# Mutations at the interface of a minibinder and a MADS-box protein

The binder covers a largely hydrophobic surface of a MADS-box domain-containing protein from Euteleostomi, made up of an exposed β-strand, its neighbouring strands and one side of a helix. A strand of the 77-residue minibinder pairs with the exposed target strand, and its two helices pack on either side.

Target sequence: MGRKKIQISRIMDQRNRQVTFTKRKFGLMKKAYELSVLCDCEIALIIFNSTNRLFQYASTDMDKRVMV

Starting binder sequence: SIIFDALGLKISIEDLRKIAKGKVTVFLFVRKKSGKGEYAAAVFRKDKPDDKIIGDPDILDDQKDLVDDIREFVKQN

The predicted pose of the binder on its target:
Amino acid sequence: MGRKKIQISRIMDQRNRQVTFTKRKFGLMKKAYELSVLCDCEIALIIFNSTNRLFQYASTDMDKRVMV
Amino acid sequence: SIIFDALGLKISIEDLRKIAKGKVTVFLFVRKKSGKGEYAAAVFRKDKPDDKIIGDPDILDDQKDLVDDIREFVKQN
């Protein structure tokens, strides 16, 4: 079995997905921050990606309560 | 692991990881700062069309733009 141009295309697609995911993740976190200020509420987001990696955002008061 | 109890719930990150099961998943937690401590929690999963909502759904109605963005995020990633 030989490697083909399809293998290279899959690698480039994975990189594009990672960049897009990171960009959209930051967009969600920014909107959550803006809404926490505008609506005077505490917001937390816990995000898992397709490789089971964890990303989290919490407003300042909620972040203090997560750590122990 | 980190125990997340900002809403008075004893939920660990590992419990949330079990729910995600290697799929793109977003957990949203909202609590009002005003007097009553009203809250909502929701989970949005790529391969599960049913969103689960706990607590007061009216709180999530105030966050509809964020919820819509989360649903699109999960669908596209």
């Amino acid at each position: 079995m030989g490697r083909k141009k399809i293998q290279i295309s899959r690698i480039m697609d994975q990189r594009n997905r990672q960049v897009t995911f990171t960009k959209r993740k930051f967009g969600l976190m920014k909107k959550a921050y803006e809404l926490s200020v505008l609506c005077d509420c505490e917001i937390a987001l816990i995000i898992f990606n397709s490789t089971n990696r964890l990303f989290q955002y919490a407003s300042t008061d909620m972040d203090k309560r997560v750590m122990v | 692991s980190i125990i997340f109890d900002a809403l008075g719930l004893k939920i660990s990150i590992e419990d949330l990881r079990k729910i995600a099961k290697g799929k793109v998943t977003v957990f949203l937690f909202v609590r009002k700062k005003s007097g009553k401590g009203e809250y909502a929690a929701a989970v949005f999963r790529k391969d599960k069309p049913d969103d689960k909502i706990i607590g007061d759904p009216d709180i999530l109605d105030d966050q509809k733009d964020l919820v819509d963005d989360i649903r699109e995020f999960v669908k596209q990633n």

Nothing here is measured in a laboratory: both structures and outcomes are computed predictions. Each mutant is made from, and compared with, the parent sequence, meaning the best design up to that point. All mutations are in the binder.

## R17Y and N77Q

R17, in the first helix, lies against target F48 and N52 and hydrogen-bonds to the N52 backbone, while the terminal N77 touches target F21. With tyrosine and glutamine in their places, the mutant comes out ahead in the prediction and becomes the parent sequence. Y17 gives up the hydrogen bond but also reaches target L54, Q77 stays on F21, and binder G22 gains a backbone hydrogen bond to N52. Broader hydrophobic packing may help, although neither mutation is tested alone.

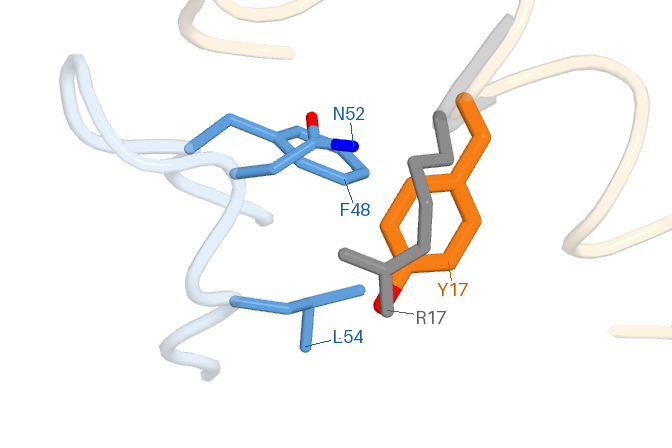
R17Y beside target F48, N52 and L54, with the old side chain in gray, the new one in orange and target residues in blue. Each close-up shows one of several predicted models, with close polar atoms joined by dashes; the text follows the consensus of the predictions, so the two can differ.

## L28F and Q63N

Binder L28, in the pairing strand, rests on target L45, and Q63, in the second helix, on target L35. The mutant is level with the parent sequence in the prediction and is not kept. F28 adds contact with target I43, but binder L66 loses its own, and N63 only grazes L35. The gains and losses may cancel.

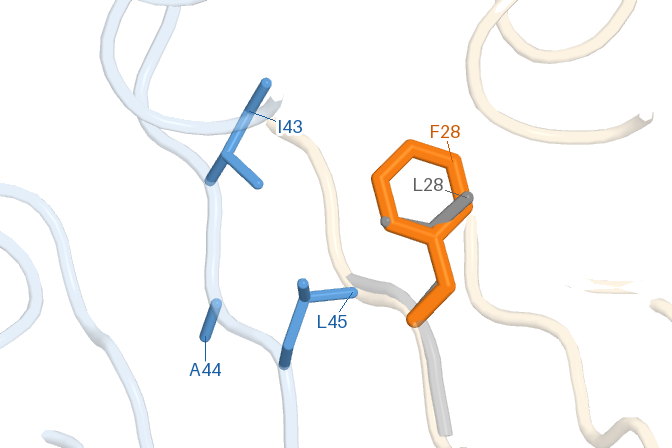
L28F with target I43, A44 and L45.

## G35A and D56N

Neither of the binder loop residues G35 and D56 makes lasting contact with the target. Predicted binding is about the same after mutation, so the parent sequence stands. A35 and N56 also stay clear of the interface, which probably explains the tolerance.

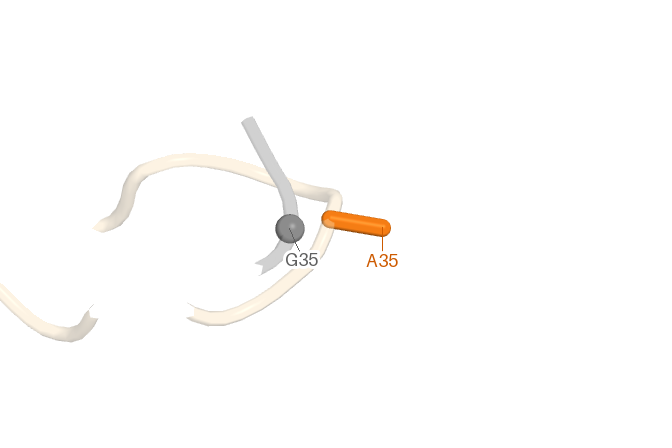
G35A, with no target residue near enough to draw.

## L16R and F73D

L16, in the first helix, covers target I46 and F48. F73, in the second, sits among target F21, R24, K25, L28 and I47. The doubly substituted mutant is expected to be a far weaker binder and is discarded. R16 retains only F48, and D73 only R24, with which it forms a salt bridge. That ion pair probably cannot repay the cost of placing charges in two hydrophobic sites, though each mutation's share is unknown.

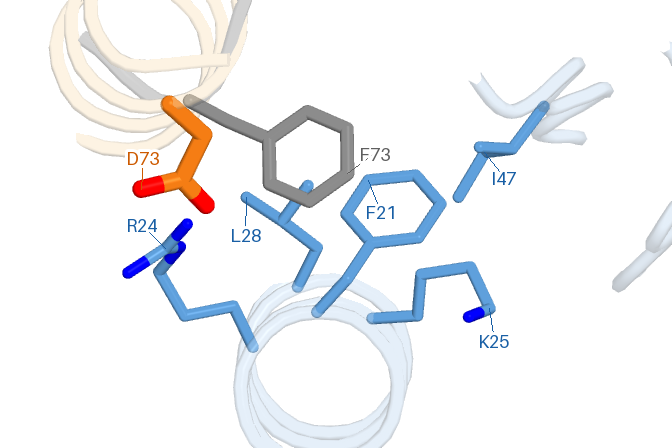
F73D with target F21, R24, K25, L28 and I47.

## S1L and L16F

The N-terminal S1 brushes target M67, and L16 contacts target I46 and F48. Enlarging both leaves the prediction essentially unchanged, and neither mutation is retained. L1 settles on target M67 and V68, while F16 keeps both of leucine's partners. Position 16 thus appears to accept another hydrophobic side chain.

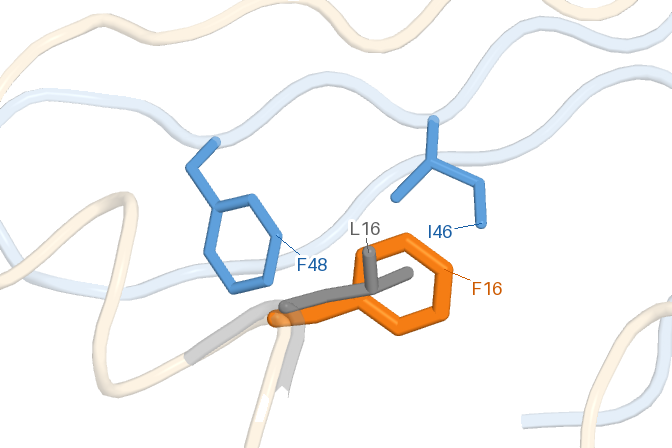
L16F against target I46 and F48.

## A20S and Q77K

A20, in the first helix, touches target F48, and Q77 touches target F21. This mutant comes out neither ahead nor behind in the prediction and is set aside. S20 still meets F48, whereas K77 has no stable partner, suggesting that the terminal contact is dispensable.

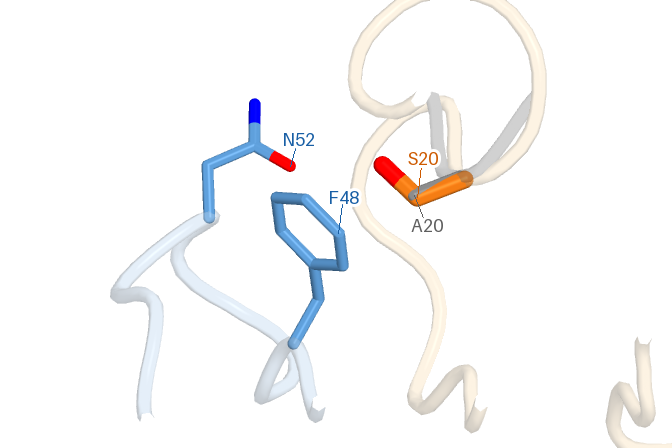
A20S near target F48 and N52.

## S1Y and I2Q

At the start of the first strand, S1 and I2 only skim target M67 and R65, respectively. The mutant falls behind in the prediction and is dropped. Y1 lies loosely by target Q56 and R65, and Q2 remains marginal to R65. These faint contacts do not explain the decline.

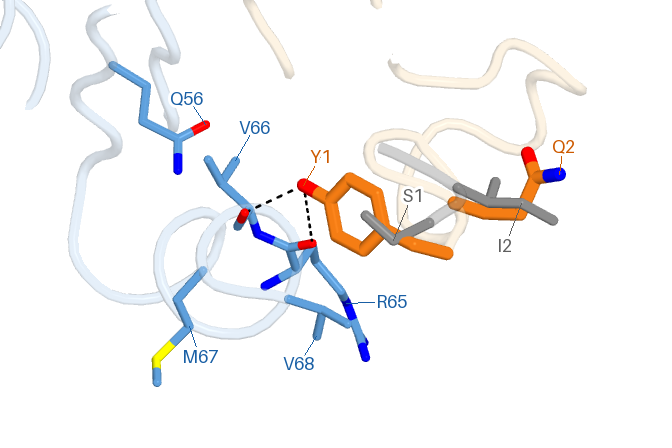
S1Y and I2Q with target Q56, R65, V66, M67 and V68.

## A6T and D65Y

In the parent sequence, A6 of the first strand meets target R65, and D65 of the second helix grazes target K31. Expected binding is similar with both replaced, and the parent sequence stays. T6 loses steady contact and Y65 still hardly reaches K31, so both original side chains seem peripheral.

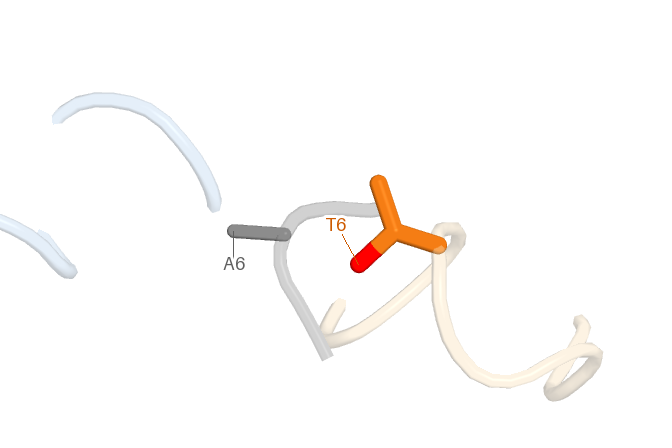
A6T, with the old binder overlaid on the new pose and no target residue close enough to show.

## A6I and Y17R

A6 contacts target R65, while Y17, here reverted to arginine, spans target F48, N52 and L54. The pair ties with the parent sequence in the prediction and is not adopted. I6 reaches target I46 and M62, and binder I3 gains a backbone hydrogen bond to R65. R17 exchanges the L54 contact for its earlier hydrogen bond to N52. Gains along the first strand may offset a loss at position 17.

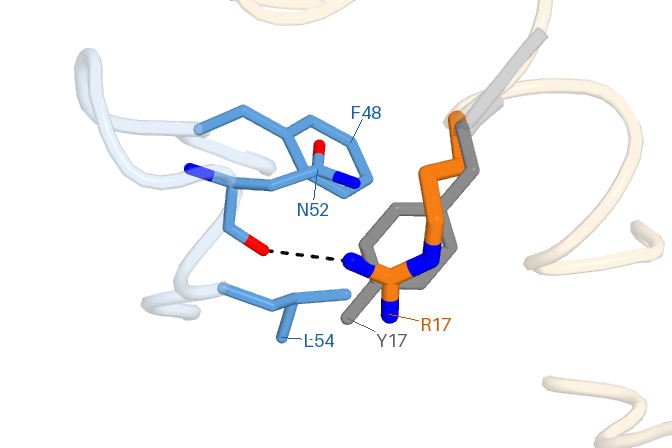
Y17R beside target F48, N52 and L54.

## I2L and I3Y

In the first strand, I2 scarcely meets target R65, and I3 lies on target I46 and V66. The mutant is expected to be a stronger binder, and both mutations are carried forward. L2 now rests on V66, while Y3 hydrogen-bonds backbone to backbone with R65 and lies along target R65, V66 and M67. Binder L7 moves from target M62 to E42, I43 and A44. Together, the mutations appear to seat the strand better against the target's C-terminal segment.

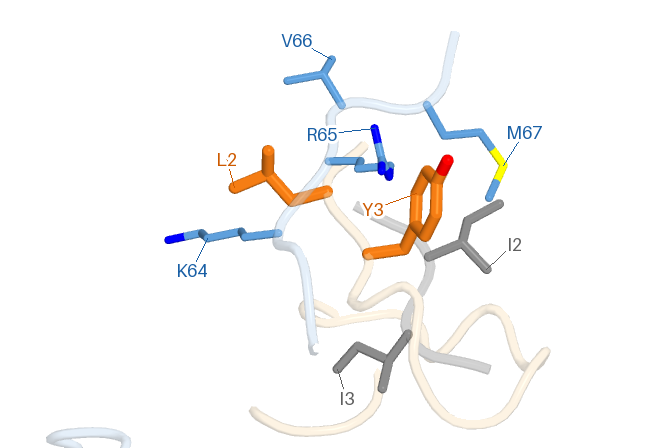
I3Y and I2L with target K64, R65, V66 and M67, the old binder overlaid on the new pose.

## Y17W and F29T

Y17 contacts target F48, N52 and L54, and F29, in the pairing strand, covers target A44 and I46. The prediction puts this mutant behind, so it is not kept. W17 holds only F48, and T29 preserves the backbone hydrogen bond to A44 without the side-chain packing. Reduced hydrophobic coverage at either site could be responsible.

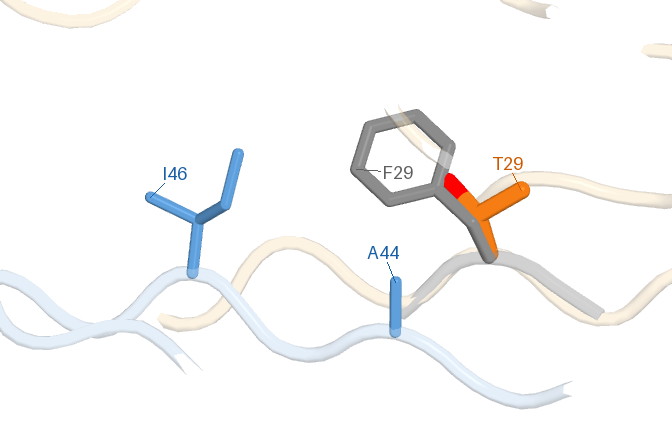
F29T with target A44 and I46.

## F27L and D65N

F27 pairs with the backbone of target I46 and sets its ring against I46 and F48, while D65 brushes target K31. A weaker binder is expected from these mutations, and the parent sequence remains. L27 and N65 keep the same partners, but binder Y17 loses target L54. Leucine may fill the space less completely than the ring, although the contacts offer only limited evidence.

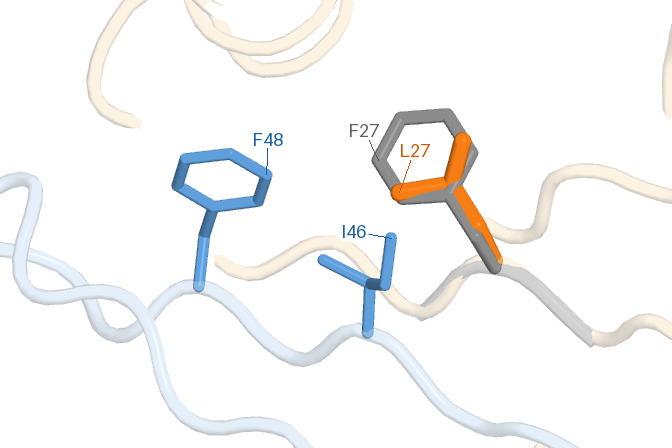
F27L against target I46 and F48.

## L7K and D65W

L7, in the loop after the first strand, lies across target E42, I43 and A44, whereas D65 is at the fringe of target K31. The mutant comes out behind in the prediction and is rejected. W65 gains packing against target K31 and L35, but K7 makes no lasting contact. Losing the leucine plausibly outweighs whatever the tryptophan adds.

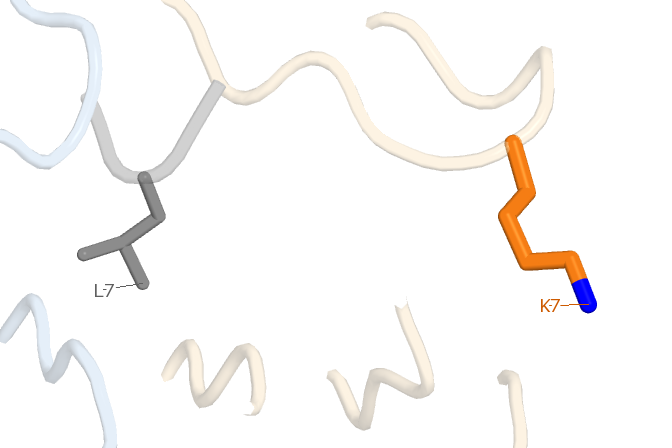
L7K, with the old binder superposed on the new pose and no target residue within drawing range.

## Y3Q and F4S

Y3 runs along target R65 to M67, and F4 nestles among target I46, L54, Q56, M62 and K64. With both rings replaced by polar side chains, the design is expected to be a weaker binder and is not retained. Neither Q3 nor S4 holds on to the target, and the backbone bond at position 3 disappears. One or both rings probably anchor this strand.

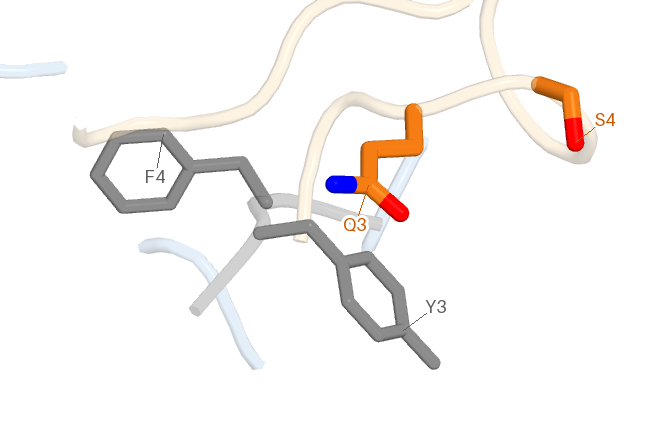
F4S and Y3Q, with the old binder overlaid on the new pose and no target residue near enough to draw.

## F4N and K33R

F4 occupies the site around target I46 and M62, and the loop residue K33 lies against target D40, C41 and E42. This mutant also ends up behind in the prediction, leaving the parent sequence in place. R33 adds hydrogen bonds and forms salt bridges to target D40 and D61, but N4 disengages and binder L7 loses its packing. The new polar contacts apparently cannot replace the hydrophobic anchor.

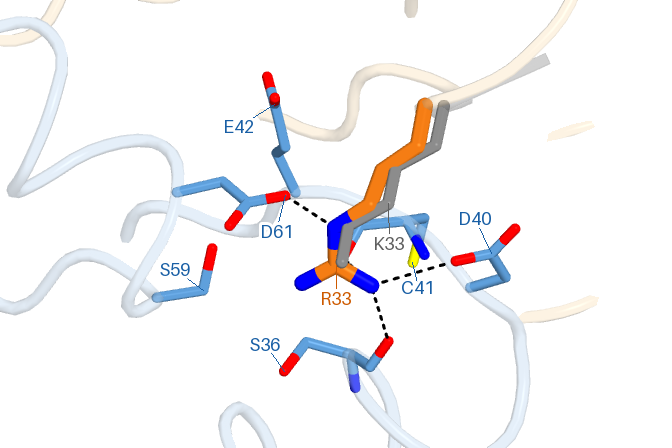
K33R with target S36, D40, C41, E42, S59 and D61.

## D61L and Q63A

In the second helix, binder D61 has no steady partner, and Q63 now only skims target L35, C39, C41 and I43. The mutant comes out ahead in the prediction and becomes the parent sequence. L61 remains off the interface and A63 just grazes L35, while binder D69 gains packing against target K31. Direct contacts do little to explain the gain. A more stable helix is one possibility, since leucine and alanine both favor helices.

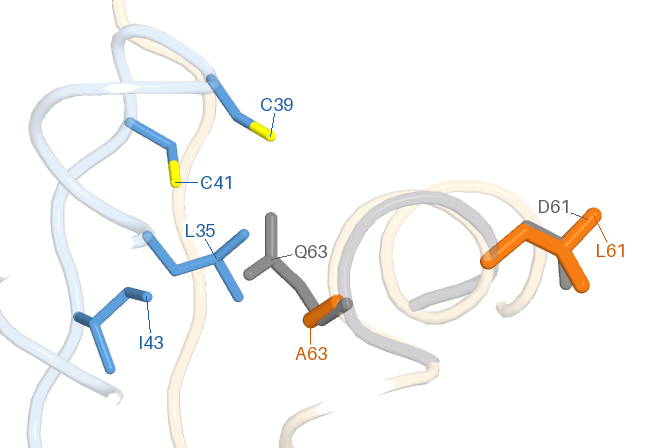
Q63A and D61L with target L35, C39, C41 and I43.

## I13L and K23E

I13, in the first helix, touches target K64, and the loop residue K23 lies loosely by target F48 and N49. The mutant is expected to be a weaker binder and is dropped. L13 leaves K64 and only brushes target L54, E23 stays marginal, and binder D5 loses its packing on target R65. Either the altered branching or the charge reversal could be the cause.

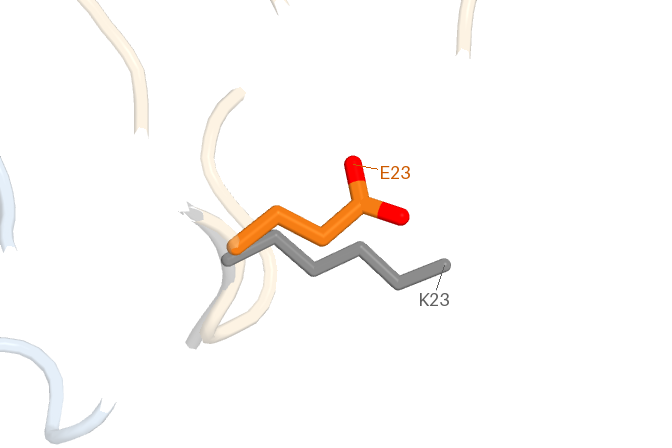
K23E, with no target residue close enough to show.

## Y17R and Q76N

Y17 covers target F48, N52 and L54, and Q76, at the end of the second helix, hydrogen-bonds to target R24. In the prediction the mutant comes out behind, and it is not adopted. R17 regains the bond to N52 but loses L54, the shorter N76 hardly reaches R24, and binder S1 and Y3 lose their backbone bonds to the target. Because the same reversion is tolerated alongside A6I, the decline cannot be assigned to arginine alone.

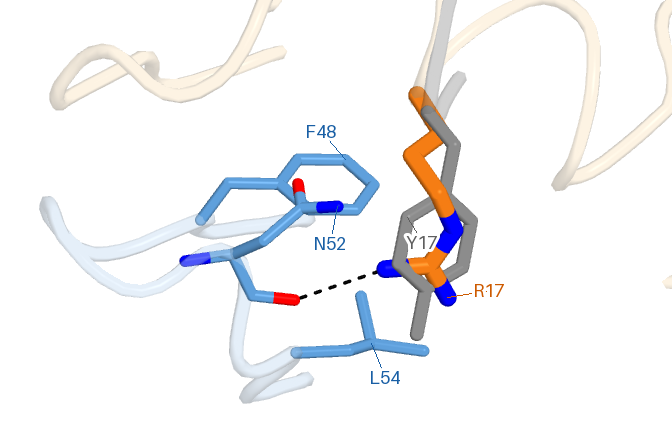
Y17R with target F48, N52 and L54.

## T25M and A63V

T25 pairs with the backbone of target F48, and A63 lightly touches target L35. These larger side chains are expected to give a weaker binder, so the parent sequence stands. M25 and V63 add packing against F48 and L35, respectively, yet binder S1 and Y3 lose their backbone bonds and L2 leaves target V66. The extra bulk may shift the binder at the first strand's expense.

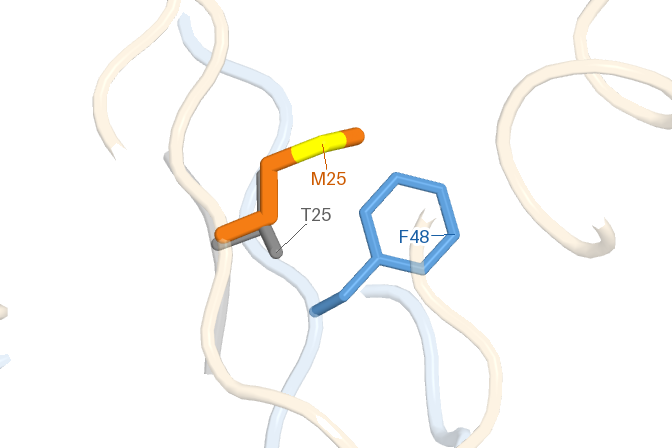
T25M beside target F48.

## The final design and what the target favors

The best design carries I2L, I3Y, R17Y, D61L, Q63A and N77Q, and is expected to be a far stronger binder than the starting sequence. Its interface is predicted with confidence.

Final binder sequence: SLYFDALGLKISIEDLYKIAKGKVTVFLFVRKKSGKGEYAAAVFRKDKPDDKIIGDPDILLDAKDLVDDIREFVKQQ

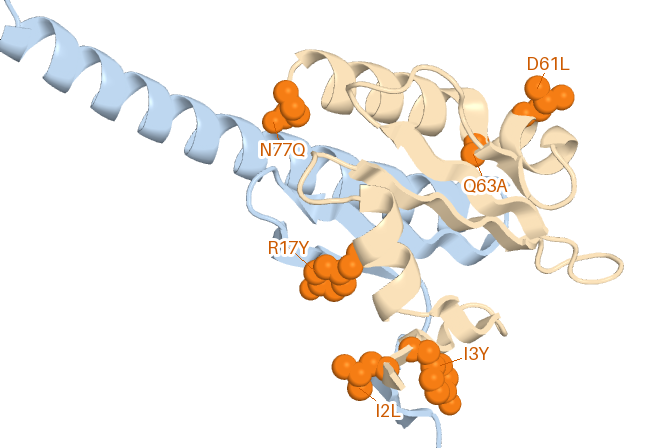
The final complex, with the target in pale blue, the binder in pale orange and side chains that differ from the start as orange spheres.

The predictions favor backbone pairing along two target segments: binder positions 25 to 33 with target D40 to F48, and positions 1 to 5 with target D63 to M67. Hydrophobic side chains support this pairing. The favored binder has aromatic residues at 3, 4, 17, 27 and 29, leucine at 2 and 7, and leucine or phenylalanine at 16, with several of these converging on target I46, F48 and L54. Against the target helix, it keeps nonpolar L66, I70 and F73, flanked by D69 and Q76, which meet target K31 and R24. Leucine at 61 and alanine at 63 are favored as a pair despite making little contact.

Because the mutations come in pairs, preferences at single positions remain inferences. The predictions argue most clearly against polar or charged replacements at binder positions 3, 4 and 7, and above all at 16 and 73 together. They also disfavor gaining salt bridges or peripheral packing at the cost of a hydrophobic anchor or the pairing of the first strand.